The nanobody covers a patch of the target built from neighbouring strands and the loops that join them. The patch is mixed in character: small and greasy residues lie between positively charged ones, with an acidic residue near one edge. The target is the bacterial large ribosomal subunit protein uL24, which helps to build the ribosome. All structures here were modelled, and every statement about binding came from calculation, not from experiment.

Target, uL24: MKKIRKGDRVVILSGNDKGRSGEVIKVNPGESKALVRGINMVKRHQRQTQKQEAGIISKEAPIHLSNLAIADPKDGKPTRVGFRMNADGGKVRFAKRSGELIDG

Starting nanobody: QVQLQESGGGLVQAGGSLRLSCAASGSISIPLLVGWYRQAPGKEREQVAGIFSDGFTMYADSVKGRFTISRDNDTVYLQMNSLKPEDTAVYYCAAKYISPYDPMDVDTYWGQGTQVTVSS

Predicted complex (target, then binder):
Amino acid sequence: MKKIRKGDRVVILSGNDKGRSGEVIKVNPGESKALVRGINMVKRHQRQTQKQEAGIISKEAPIHLSNLAIADPKDGKPTRVGFRMNADGGKVRFAKRSGELIDG
Amino acid sequence: QVQLQESGGGLVQAGGSLRLSCAASGSISIPLLVGWYRQAPGKEREQVAGIFSDGFTMYADSVKGRFTISRDNDTVYLQMNSLKPEDTAVYYCAAKYISPYDPMDVDTYWGQGTQVTVSS
């Protein structure tokens, strides 16, 4: 069971964006990294192509999962994630801080 | 030191509208979350709405569709429409910051509150 998934609202725990929140747009489980919308923005030189002008663009760079926490559905505070069985026998995530369900 | 000033409270008839404002000063960092809370007599304080640093919003089920939180620079607003007598409470603005001592904790700063009274 993955603790942080695409679409999750997360809180940034370290770095230049510490204390901000955002939506997870991609997770790379093999590298333990994620992209978070508007977070860890870096500038890249874009080479001129037949369809695009050369220039500098901003895009999200990967951030390690250890620097992210789920935003508690109850109050938005950073929380650790637990797992429990729901009534249908499936596992769902819950916020350890509040006990609230993250999955739905 | 962060200071929050609420305004916009008052007396209104059921079905009416009010717009609360929360102006922040003294902060050198962006808050994780700014929220509106309310406390009716004899009840515990409850969160009614919140807005994250990226503009994402949260609402209590009791106010969804009627209340709208928004932010313009350092001011956070709560537009309250279709007000009901049950919405009568003192409304507080709160700003939450990640603790400098533990990133899993927050420091919360409260305004003094503004009274909202909804008459039948």

Numbering is sequential along each chain. In the starting model, CDR2 covered target residues R9, S21, A71, D75 and G76: F52 lay across several of them, D54 formed a salt bridge with R9, and F56 rested on the same arginine. L32 in CDR1 touched V11. CDR3 supplied I98, P103, M104 and V106, which covered target residues from V11 and L13 to K77, P78 and R80, and K96, which reached D75 and K77. Each mutant below was compared with the incumbent, the best design up to that point.

## Mutant 1: D54E

The mutation was D54E in CDR2. In the incumbent, D54 formed a salt bridge with target R9. After D54E, the binder was predicted to bind far more loosely, and the incumbent stayed. The model found no dependable placement for E54, so there were no new contacts to read. Glutamate keeps the negative charge but is longer, so the likely problem was the added length.

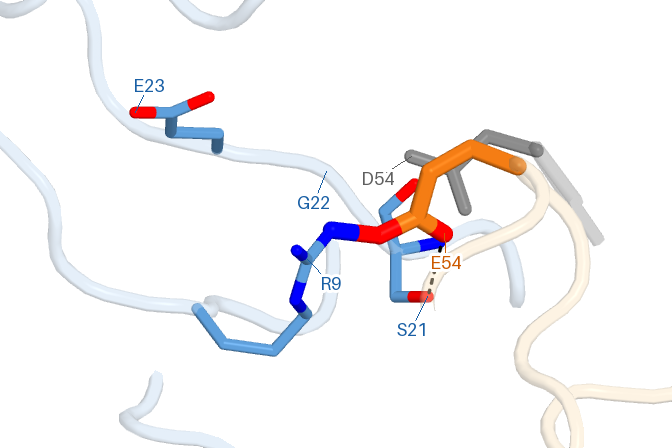
D54E near target residues R9, S21, G22 and E23, with the old side chain in gray, the new one in orange and the target's residues in blue. Here and below, any dashes link polar atoms that lie close in one sampled model; the text counts only contacts that most of the models share.

## Mutant 2: K96A

The mutation was K96A in CDR3. K96 had made a hydrogen bond to the backbone of target D75 and lain against target K77. As a result of K96A, affinity was predicted to increase, and the mutant became the incumbent. A96 held no lasting contact of its own, while Q47, in the binder's framework, now rested against D75. The lost contacts do not explain a gain. One possible reason is that removing the lysine relieved repulsion between two positive charges, its own and that of K77.

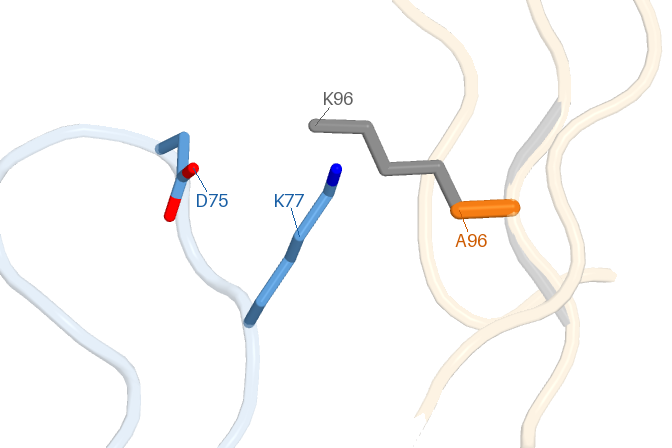
K96A near target residues D75 and K77.

## Mutant 3: L32Y and S53W

Two mutations came together: L32Y in CDR1 and S53W in CDR2. L32 had touched target V11, and S53 had made a hydrogen bond to the backbone of target S21. It was through L32Y and S53W that the binder was modified, and its predicted affinity for the target fell sharply. The incumbent stayed. Neither new residue could be placed reliably. Both were much bulkier than the ones they replaced, which may have been too much for the space, but the pair cannot show which did the harm.

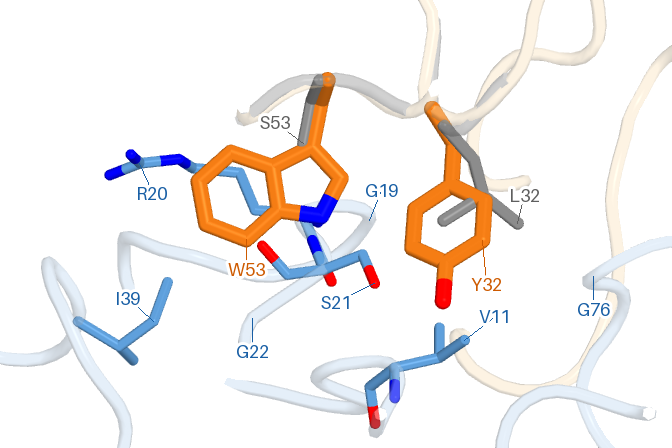
L32Y and S53W laid onto the earlier design's pose, near target residues V11, G19, R20, S21, G22, I39 and G76.

## Mutant 4: S53N

The mutation was S53N in CDR2, where S53 had its single hydrogen bond to the backbone of target S21. Carrying S53N, the binder was expected to attach to the target more firmly, and it became the incumbent. N53 made hydrogen bonds to the backbone of both G19 and S21, another to S21 itself, and lay against R20. Elsewhere, L33 of the binder came to rest on target G76. Asparagine's larger polar side chain probably accounts for the wider set of hydrogen bonds.

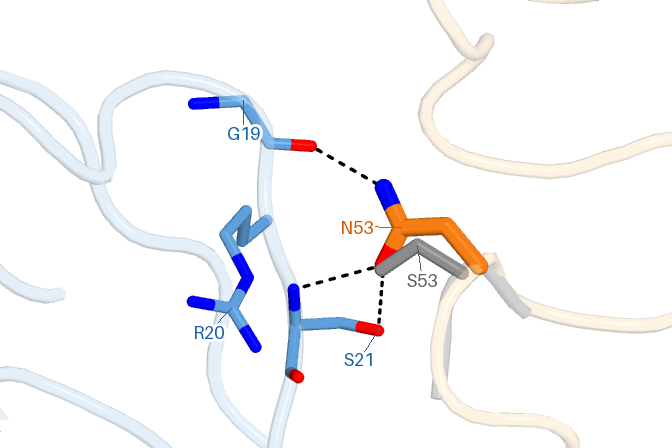
S53N near target residues G19, R20 and S21.

## Mutant 5: F52T

The mutation was F52T in CDR2. F52 had covered target residues R9, S21, A71 and G76. For F52T, predicted binding to the target was much lower, and the incumbent stayed. No trustworthy position emerged for T52. Threonine is small and partly polar, so it probably could not replace the broad greasy surface of the phenylalanine ring.

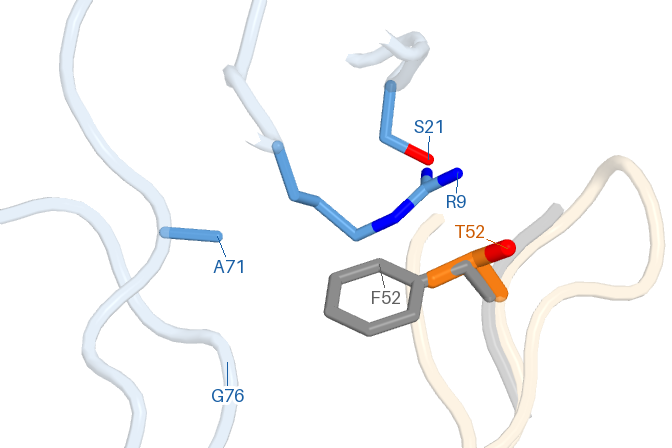
F52T laid onto the earlier design's pose, near target residues R9, S21, A71 and G76.

## Mutant 6: L32I

The mutation was L32I in CDR1, where L32 touched target V11. After L32I, the binder was predicted to bind more loosely, though without the collapse seen in some other mutants. The incumbent stayed. I32 touched V11, G19 and P78, and D54 gained a contact with S21. In exchange, M58 lost its contact with G76 and I98 lost its contact with P78. Isoleucine is as greasy as leucine but differently branched, so shape may have mattered; the contact changes alone do not settle it.

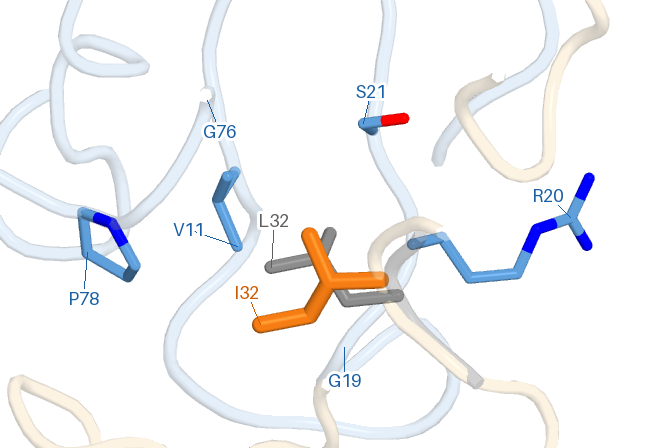
L32I near target residues V11, G19, R20, S21, G76 and P78.

## Mutant 7: F56L and I98Q

Two mutations came together: F56L in CDR2 and I98Q in CDR3. F56 had rested on target R9, and I98 had sat against V11, G19 and P78. As a result of F56L and I98Q, affinity was predicted to decrease greatly, and the incumbent stayed. The model gave no convincing position for either residue. Polar glutamine suits a greasy contact poorly, and leucine lacks an aromatic ring, but the two effects cannot be separated here.

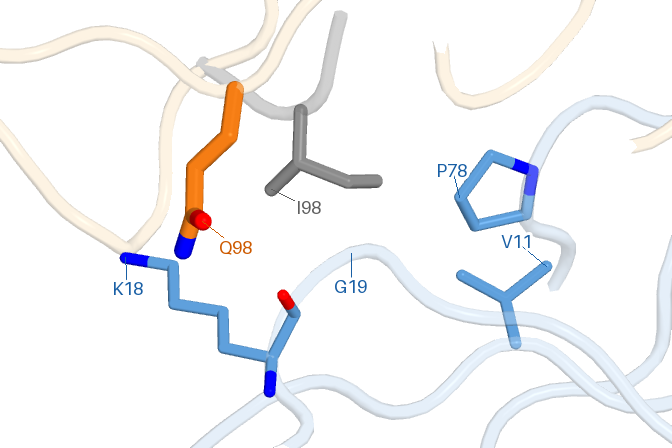
I98Q laid onto the earlier design's pose, near target residues V11, K18, G19 and P78.

## Mutant 8: D54N and F56I

Two mutations came together, both in CDR2: D54N and F56I. D54 had formed the salt bridge with target R9, and F56 had rested on that same arginine. It was through D54N and F56I that the binder was modified, and its predicted affinity for the target dropped heavily. The incumbent stayed. Neither N54 nor I56 could be located with confidence. Asparagine has no charge to offer R9, and isoleucine has no ring, so either change, or both, may have contributed.

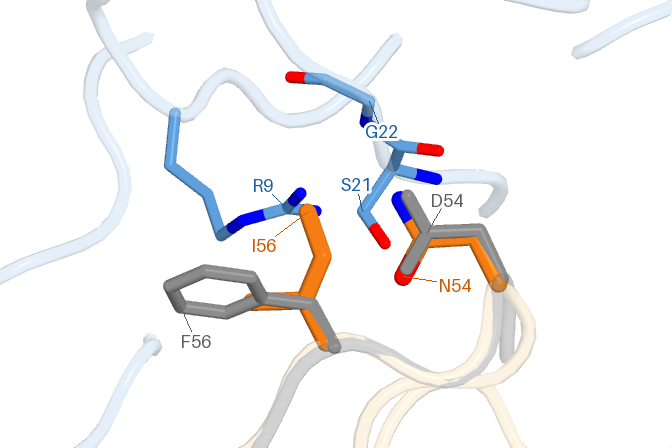
D54N and F56I laid onto the earlier design's pose, near target residues R9, S21 and G22.

## Mutant 9: D54L

The mutation was D54L, again at the residue in the salt bridge with target R9. Carrying D54L, the binder was expected to attach to the target far less firmly, and the incumbent stayed. L54 had no reliable modelled position. Leucine is uncharged and greasy, so it could not have kept the salt bridge, which is the likeliest reason.

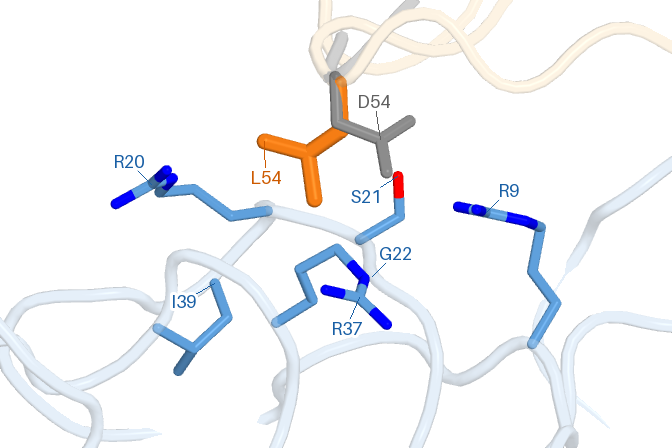
D54L laid onto the earlier design's pose, near target residues R9, R20, S21, G22, R37 and I39.

## Mutant 10: D54Y

The mutation was D54Y, replacing the same partner of target R9. For D54Y, predicted binding to the target was much lower, and the incumbent stayed. Y54 could not be placed with any certainty. Tyrosine is both larger than aspartate and uncharged at ordinary pH, so the loss of charge and the added bulk could each have played a part.

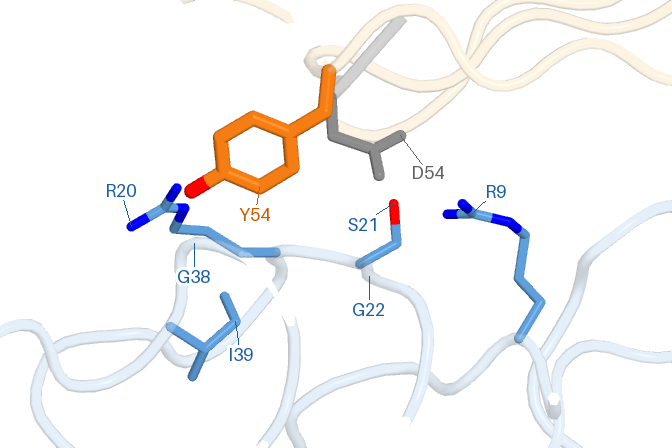
D54Y laid onto the earlier design's pose, near target residues R9, R20, S21, G22, G38 and I39.

## Mutant 11: F52N and M58Y

Two mutations came together in CDR2: F52N and M58Y. F52 had covered target residues R9, S21, A71 and G76, while M58 had rested on D75 and G76. After F52N and M58Y, the binder was predicted to bind far more loosely, and the incumbent stayed. The modelled interface was too uncertain to give contacts for either. Swapping F52 for a small polar residue probably hurt, as F52T had suggested, but the share due to M58Y is unknown.

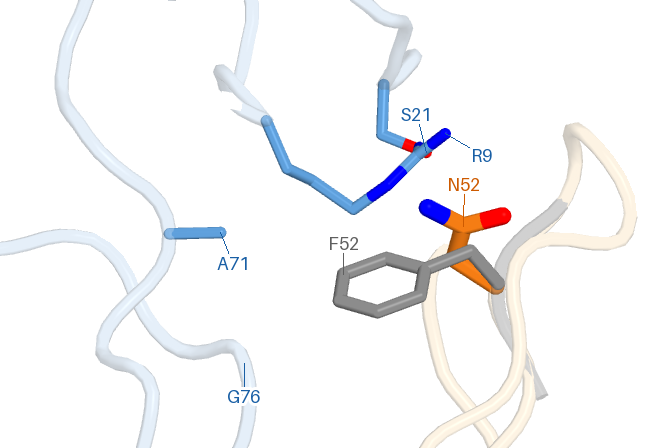
F52N laid onto the earlier design's pose, near target residues R9, S21, A71 and G76.

## Mutant 12: V106I

The mutation was V106I in CDR3, where V106 rested on target K77. As a result of V106I, affinity was predicted to decrease greatly, and the incumbent stayed. I106 had no dependable placement. Isoleucine is only slightly larger than valine and just as greasy, so a lack of spare room is the likeliest reason, though a tentative one.

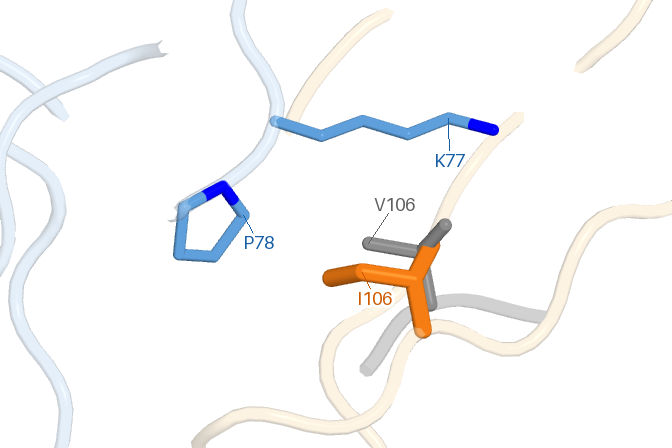
V106I near target residues K77 and P78.

## Mutant 13: L33I and M58R

Two mutations came together: L33I in CDR1 and M58R in CDR2. L33 had touched target G76, and M58 had rested on D75 and G76. It was through L33I and M58R that the binder was modified, and its predicted affinity for the target rose. This mutant became the incumbent. R58 made hydrogen bonds to the backbone of D72 and P73 and lay against P73, and Q47 gained a hydrogen bond to the backbone of D75. I33 made only slight contact with D75 and G76. The new hydrogen bonds of R58 are a plausible source of the gain, but L33I was never tried alone.

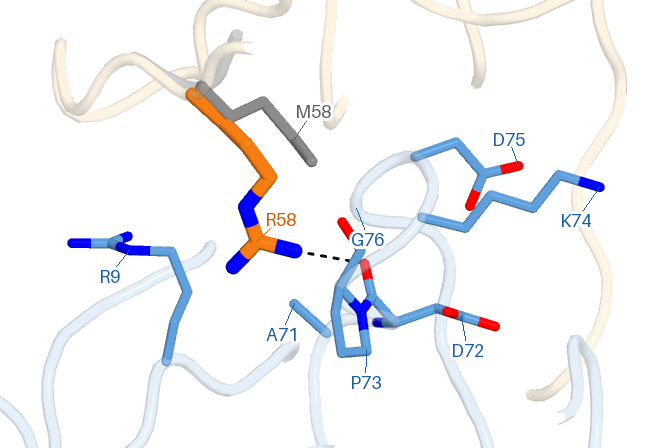
M58R near target residues R9, A71, D72, P73, K74, D75 and G76.

## Mutant 14: F56H

The mutation was F56H in CDR2, where F56 rested on target R9. Carrying F56H, the binder was expected to attach to the target with about equal firmness, and the incumbent kept its phenylalanine. H56 rested on R9 just as F56 had. Both side chains are flat and aromatic, which may be why one could stand in for the other.

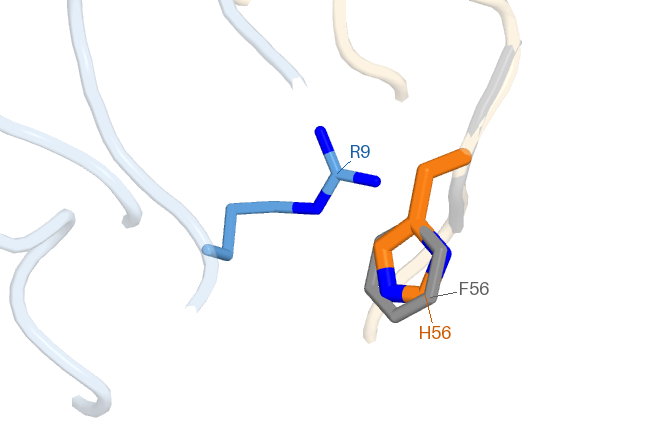
F56H near target residue R9.

## Mutant 15: L32K

The mutation was L32K in CDR1, where L32 touched target V11. For L32K, predicted binding to the target was much lower, and the incumbent stayed. The whole pose shifted. K32 left V11, made a hydrogen bond to the backbone of G76 and lay against that residue. Q47 moved from D75 to P73, F52 lost its contact with S21, and I33 settled on D75. A charged lysine is a poor match for greasy V11, which may be why the old arrangement did not hold.

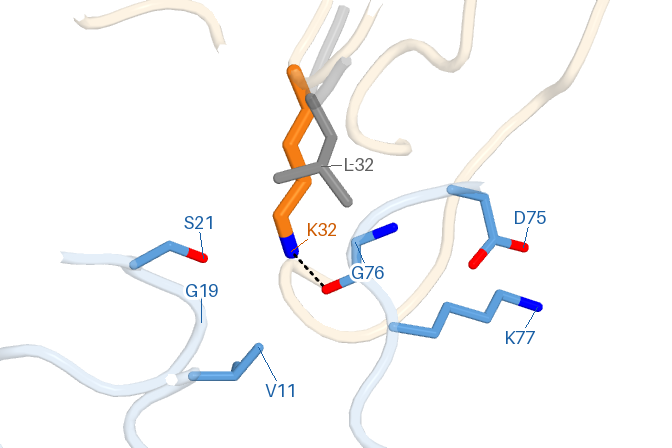
L32K, with the old binder laid onto the new pose, near target residues V11, G19, S21, D75, G76 and K77.

## Mutant 16: N53G

The mutation was N53G in CDR2. N53 had made hydrogen bonds to the backbone of G19 and S21 and to S21 itself, and had lain against R20. After N53G, the binder was predicted to bind more loosely, and the incumbent stayed. G53 kept no lasting contact with the target. Glycine has no side chain with which to make those hydrogen bonds, which probably explains the loss.

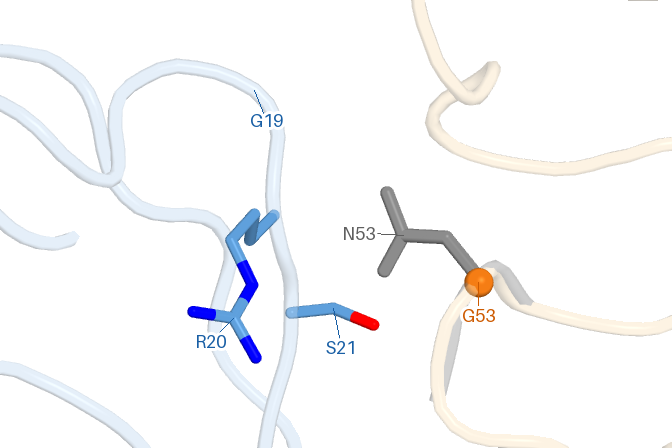
N53G near target residues G19, R20 and S21.

## The best design

The best design overall was the mutant with L33I and M58R, which also carried K96A and S53N from earlier steps. It was predicted to bind far better than the starting nanobody, and its modelled interface was a confident one.

Final nanobody: QVQLQESGGGLVQAGGSLRLSCAASGSISIPLIVGWYRQAPGKEREQVAGIFNDGFTRYADSVKGRFTISRDNDTVYLQMNSLKPEDTAVYYCAAAYISPYDPMDVDTYWGQGTQVTVSS

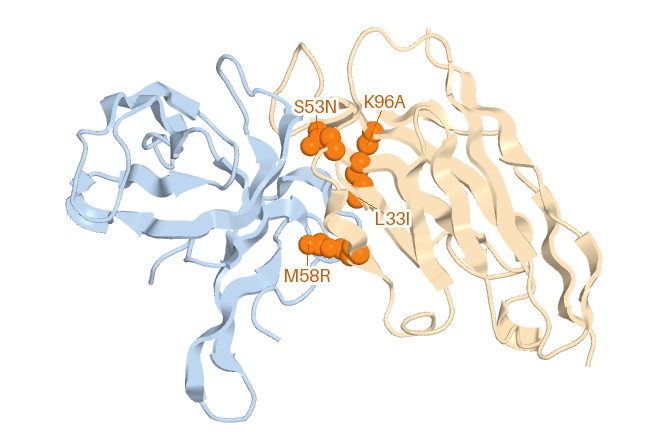
The whole final complex, with the target in pale blue, the binder in pale orange and the side chains that differ from the start as orange spheres.

## What this target wants from a binder

The predictions favored a short acidic side chain at 54, facing target R9. Aspartate was the only residue that worked there; even glutamate, with the same charge, did badly. Beside it, 52 favored a broad aromatic residue over R9, S21, A71 and G76, and small polar replacements are best avoided. Position 56 accepted phenylalanine or histidine against R9. Leucine and isoleucine appeared there only in failed pairs, so the case against them is weaker.

At 53, asparagine was favored for its hydrogen bonds around G19 and S21; serine did less, and glycine lost the contacts. At 58, arginine looked useful for reaching the backbone of D72 and P73, though its benefit was never separated from that of L33I.

Position 32 favored leucine against V11: isoleucine was weaker and lysine much worse. Position 106 favored valine, with no sign of room for more. Position 98 probably needs a greasy residue near V11 and P78, although glutamine was tried there only alongside F56L. A lysine at 96, near K77, was better replaced by alanine. P103 and M104 also cover the target, but neither was varied, so their importance remains untested.